# Side-chain changes in a minibinder for a Microtetraspora CAP protein

The target is a CAP family protein from Microtetraspora, or possibly one domain of it.

Target sequence: MSITLAVPALVSVAGPVESAAAGVSSRLLADDAFQQDCLKAHNTYRARHGVPAMQTSPAIVDWAQQWADHIASTGNFAHRSPNKYGENLHLAASSGGKVAACADAVSAWYNEIKDYDFNDPDNMGSFTKWGLFTQVVWKSSTQLGCARATRTGSSWTTTYIVCNYNPAGNYMGQFGSNVPRPIR

Starting binder: MTIQIIFPEGGVKLEEGLREALREGGVEATDEQVRKIVAKMREMLIERGYMDEDVEEDEEVVPPELTVNLKFDPEKNEWDVRLETEEDLQQ

The structures and binding effects described here are a model's plausible estimates, and none has been measured.

## Trial 1: Met24, Phe71, Glu80

With methionine in place of the binder's Glu24, phenylalanine in place of Lys71 and glutamate in place of Asp80, predicted affinity decreases sharply. Glu24, in the first helix, hydrogen-bonds to the target's Ser154 and the backbone of Ser155 and Trp156; methionine only rests against Trp156. Phe71 forfeits the second strand's salt bridge to target Glu112, and Glu80 brings like charge near target Asp115. All could contribute.

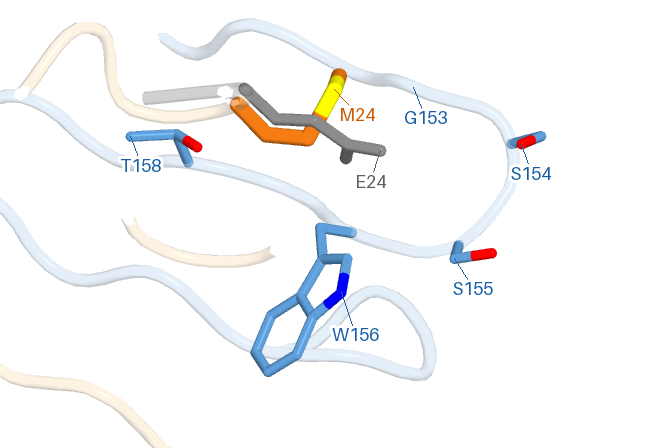
Methionine in place of Glu24 near target Ser154 and Trp156, with the old side chain gray, the new one orange and target residues blue. These views use one predicted model apiece and draw its polar contacts as dashes; only those that persist from model to model count as bonds in the text.

## Trial 2: Phe3, Ile24, Asn82

Phenylalanine in place of Ile3, isoleucine in place of Glu24 and asparagine in place of Arg82 are strongly disfavored by the calculation. No reliable complex emerges, so explanations are tentative. Isoleucine lacks Glu24's hydrogen-bonding carboxylate, and asparagine cannot reproduce Arg82's salt bridge to target Asp115.

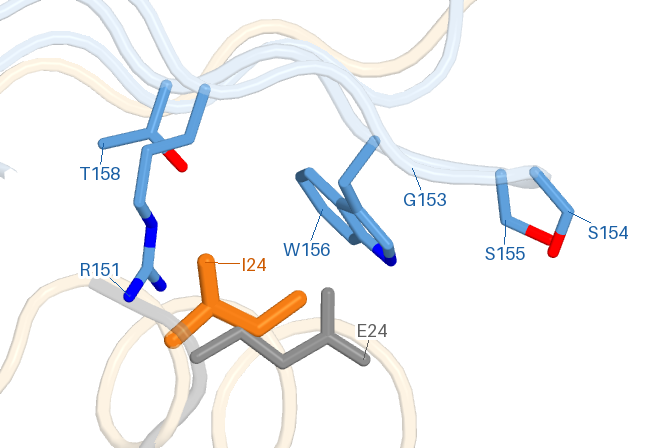
Isoleucine in place of Glu24, with target Arg151, Ser154 and Trp156.

## Trial 3: Ile1, Ile4, His75

Isoleucine in place of both Met1 and Gln4, with histidine in place of Glu75, is far inferior by the score. Met1 lies against the target's Phe77, Ala78, His79 and Leu89, and the shorter, branched isoleucine loses Ala78. Ile4 preserves the first strand's backbone bonds to target Leu91 and Ala93, while position 75 remains peripheral. These small differences hardly explain the loss.

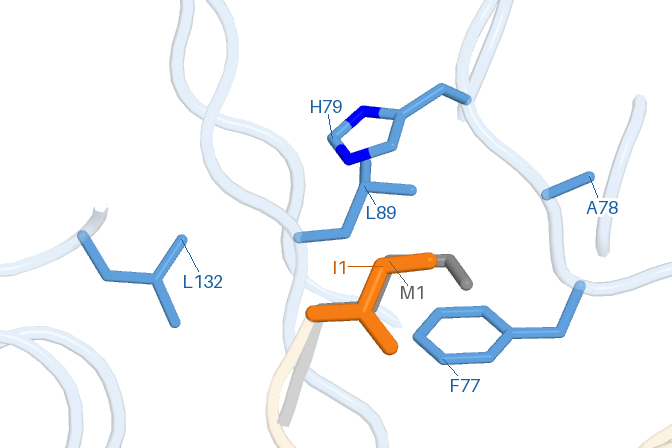
Isoleucine in place of Met1, with target Phe77, Ala78, His79 and Leu89.

## Trial 4: Tyr7, Ser74, Asp75

Tyrosine in place of Phe7, serine in place of Pro74 and aspartate in place of Glu75 leave predicted affinity essentially unchanged. Tyrosine keeps an aromatic ring against target Trp156. Ser74 only grazes target Thr128, where proline packed, which suggests that this loop contact is dispensable. The starting binder remains the working design.

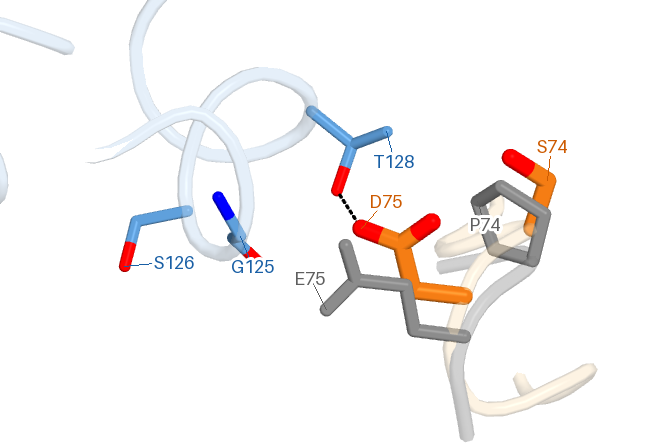
Serine in place of Pro74 and aspartate in place of Glu75, with target Gly125, Ser126 and Thr128.

## Trial 5: Tyr3, Val21, Phe24

The calculation heavily disfavors tyrosine in place of Ile3, valine in place of Ala21 and phenylalanine in place of Glu24. The binder cannot be placed with confidence. Ala21 and Glu24 both meet target Trp156, so added bulk and lost hydrogen bonds may unsettle the helix there.

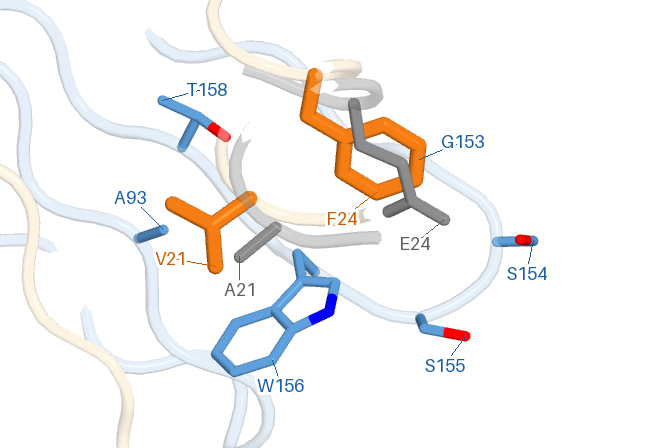
Valine in place of Ala21 and phenylalanine in place of Glu24, overlaid on the earlier pose near target Ser154 and Trp156.

## Trial 6: Tyr3, Lys6, Asp75

Tyrosine in place of Ile3, lysine in place of Ile6 and aspartate in place of Glu75 bring a large decrease in predicted affinity. Yet Tyr3 still contacts the target's Phe77 and Leu91, and Lys6 keeps its backbone bond to Ala93 while gaining a salt bridge to target Asp104. The contacts offer no clear cause. Since Asp75 was tolerated in trial 4, suspicion falls on the strand changes.

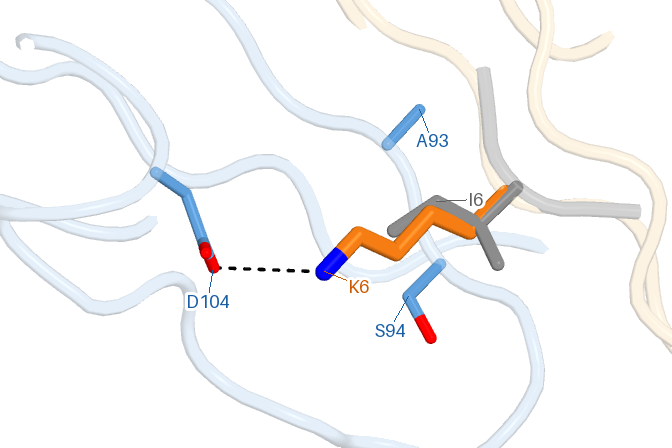
Lysine in place of Ile6, with target Ala93, Ser94 and Asp104.

## Trial 7: Tyr24, Arg80, Tyr82

A binder with tyrosine in place of Glu24, arginine in place of Asp80 and tyrosine in place of Arg82 is inferior by the score. Tyr24 hydrogen-bonds to the backbone of target Thr152 and Gly153, giving up glutamate's bonds further along that loop. Tyr82 loses the salt bridge to target Asp115, which Arg80 merely brushes. The new bonds may partly compensate, as this is a milder setback than the earlier ones.

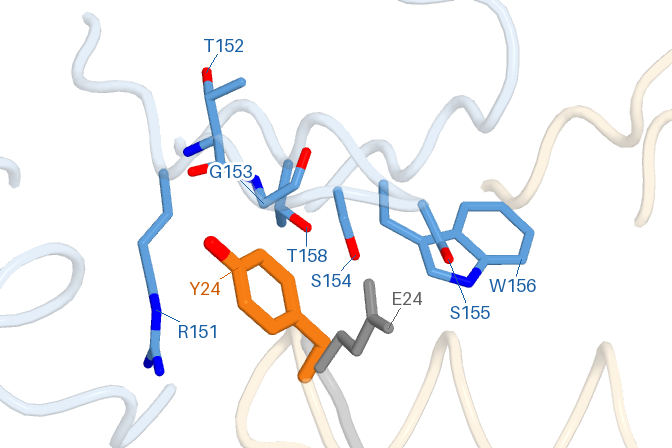
Tyrosine in place of Glu24, with target Thr152, Gly153 and Trp156.

## Trial 8: Ser5, Trp7, Leu20

Predicted affinity decreases steeply with serine in place of Ile5, tryptophan in place of Phe7 and leucine in place of Glu20. The model finds no dependable binding arrangement. All the original residues touch target Trp156, so reshaping them together plausibly spoils the fit around its ring.

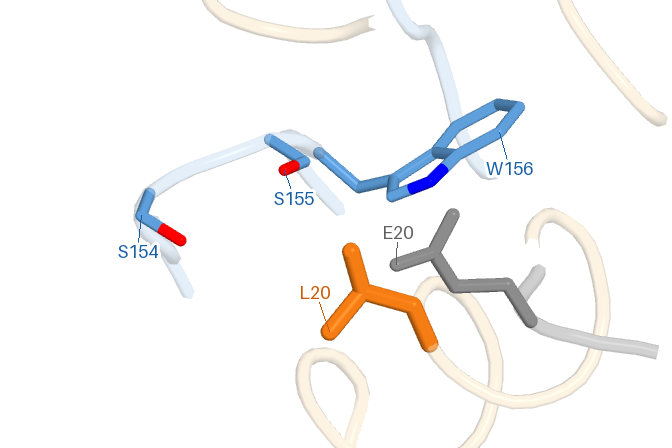
Leucine in place of Glu20, with target Ser154, Ser155 and Trp156.

## Trial 9: Leu24, Leu71, Arg80

Leucine in place of both Glu24 and Lys71, with arginine in place of Asp80, proves far inferior by the score. The pose is uncertain, but leucine can supply neither Glu24's side-chain hydrogen bonds nor Lys71's charge opposite target Glu112.

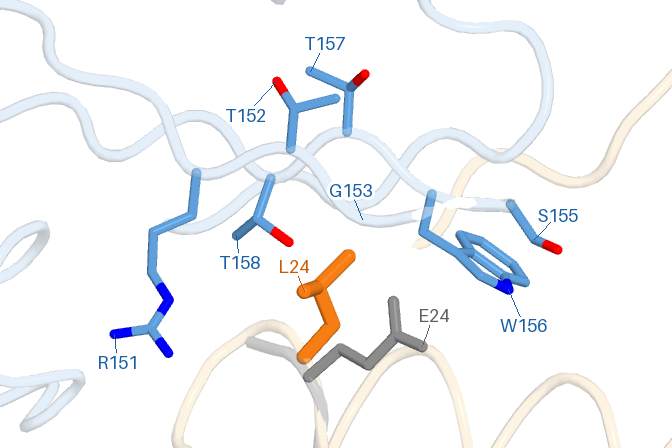
Leucine in place of Glu24, with target Arg151, Ser155 and Trp156.

## Trial 10: Leu7, Met24, Arg71

Leucine in place of Phe7, methionine in place of Glu24 and arginine in place of Lys71 are markedly disfavored by the calculation. Arginine retains the salt bridge to target Glu112. The likelier trouble lies around target Trp156, which Leu7 scarcely reaches and whose loop again loses its hydrogen bonds from position 24.

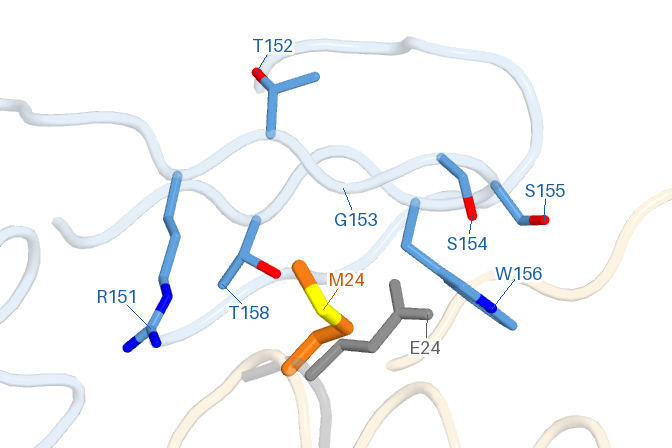
Methionine in place of Glu24, with target Ser154, Ser155 and Trp156.

## Trial 11: Ala8, Phe67, Arg76

With alanine in place of Pro8, phenylalanine in place of Thr67 and arginine in place of Lys76, predicted affinity increases. Pro8, just past the first strand, only packs against target Ser95. Alanine, which has the amide hydrogen that proline lacks, forms a backbone hydrogen bond there, and binder Ile6 now pairs with Ser95 too.

Phe67 lightly touches target Lys98, which gains a salt bridge from binder Glu65, and Arg76 here avoids the like charge of target Lys129. Extended strand pairing is a plausible cause, though no change is tested alone. All three enter the working design.

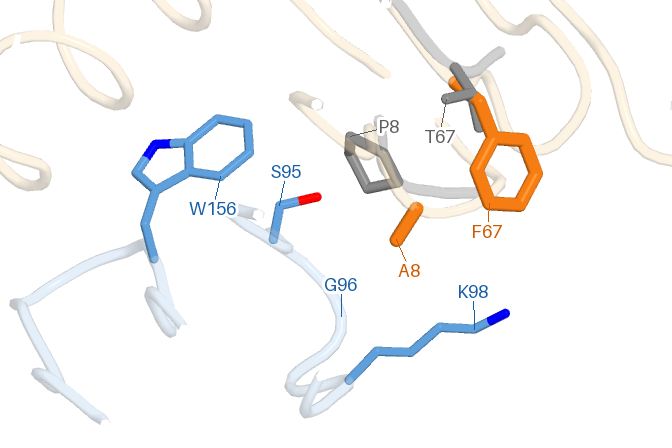
Alanine in place of Pro8 and phenylalanine in place of Thr67, with target Ser95 and Lys98.

## Trial 12: Ser2, Ala25, Arg71

Serine in place of Thr2, alanine in place of Gly25 and arginine in place of Lys71 are about level with the working design by the score. Serine retains hydrogen bonds to the target's His90 and Trp109 but loses threonine's packing. Ala25 adds contact with target Leu91 and Thr158, and Arg71 trades target Glu112 for Asp115 as its salt-bridge partner. Gains and losses may cancel, and these changes are not kept.

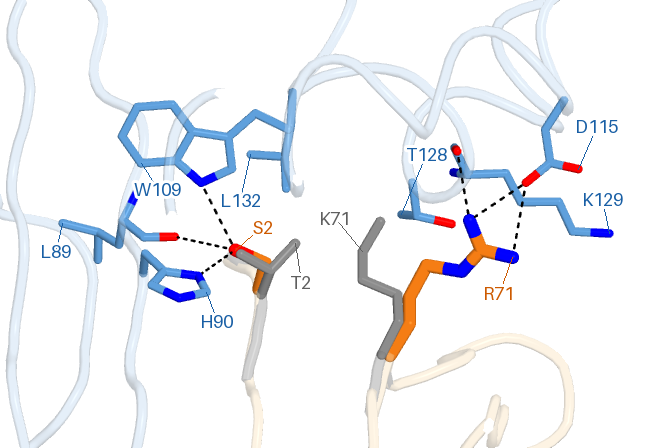
Serine in place of Thr2 and arginine in place of Lys71, with target His90, Trp109 and Asp115.

## Trial 13: Asp21, Gln24, Asn65

Aspartate in place of Ala21, glutamine in place of Glu24 and asparagine in place of Glu65 greatly decrease predicted affinity. No trustworthy pose results. Asp21 would put a charge beside target Trp156, and Asn65 cannot form the salt bridge to target Lys98, so the loss cannot be pinned on glutamine.

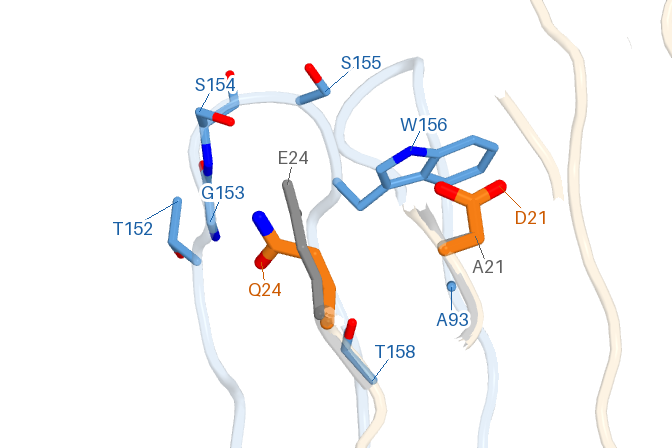
Aspartate in place of Ala21 and glutamine in place of Glu24, overlaid on the earlier pose near target Ser154 and Trp156.

## Trial 14: Pro11, Glu23, Tyr79

The calculation favors proline in place of Gly11, glutamate in place of Arg23 and tyrosine in place of Trp79. None of these positions steadily contacts the target before or after, so their contacts cannot explain the gain. Proline might stiffen the loop after the first strand, but that is conjecture. All three join the working design.

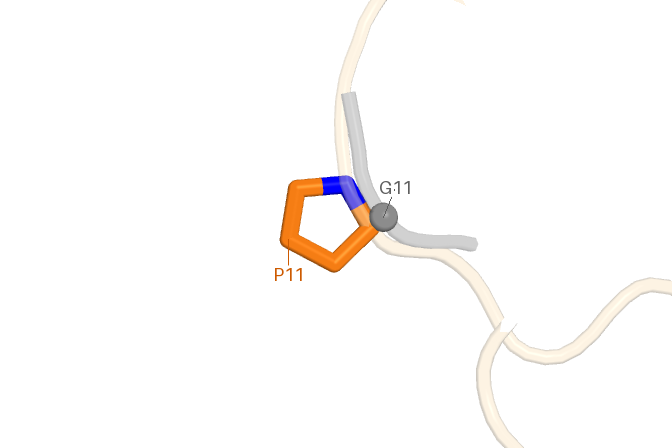
Proline in place of Gly11, with no target residue near enough to be drawn.

## Trial 15: Ile8, Ala20, Lys65

Isoleucine in place of Ala8, alanine in place of Glu20 and lysine in place of Glu65 are far inferior by the score. Ile8 keeps the backbone bond to target Ser95 and also touches Gly96. However, Ala20 nearly loses contact with target Trp156, and the charge reversal at 65 removes the salt bridge to target Lys98. These losses probably dominate.

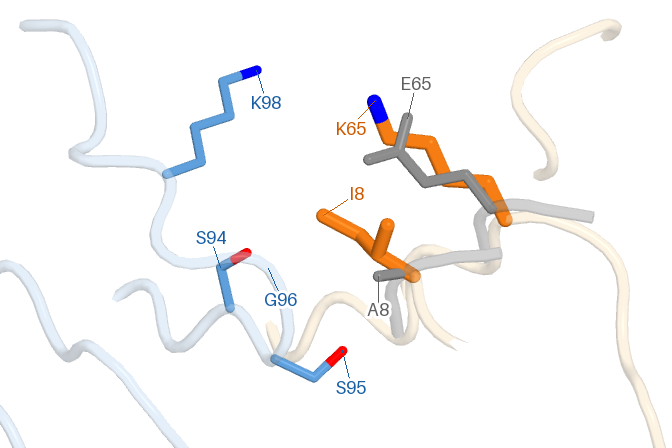
Isoleucine in place of Ala8 and lysine in place of Glu65, with target Ser95, Gly96 and Lys98.

## What the target asks of a binder

The best design, from trial 14, carries Ala8, Pro11, Glu23, Phe67, Arg76 and Tyr79. It is far superior to the start by the score, and its interface is predicted with confidence.

Final binder: MTIQIIFAEGPVKLEEGLREALEEGGVEATDEQVRKIVAKMREMLIERGYMDEDVEEDEEVVPPELFVNLKFDPERNEYDVRLETEEDLQQ

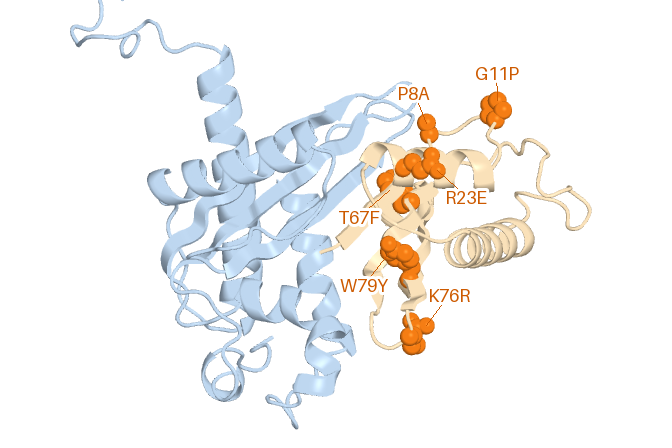
The final complex, with the target pale blue, the binder pale orange and side chains that differ from the start as orange spheres.

The predictions favor a binder strand that pairs with the target from Leu89 to Ser95, followed by a residue such as Ala8 whose backbone can hydrogen-bond. Along it, Met1 and Ile3 provide aliphatic packing against target Phe77, and a small hydroxyl side chain at position 2 serves target His90 and Trp109.

Target Trp156 appears best enclosed by the binder's Ile5, an aromatic residue at 7, Glu20 and a small Ala21, with Glu24 bonding to the tryptophan's loop. Every variant that replaces Glu24 is disfavored, although always alongside other changes. At the margins, the favored charges are complementary: binder Glu65 opposite target Lys98, Asp73 opposite Lys129, and a basic residue at 71 near Glu112 or Asp115.

The calculations argue against aromatic residues at binder position 3, nonpolar ones at 24, wholesale reshaping around target Trp156 and removal of the charges at 65 and 71.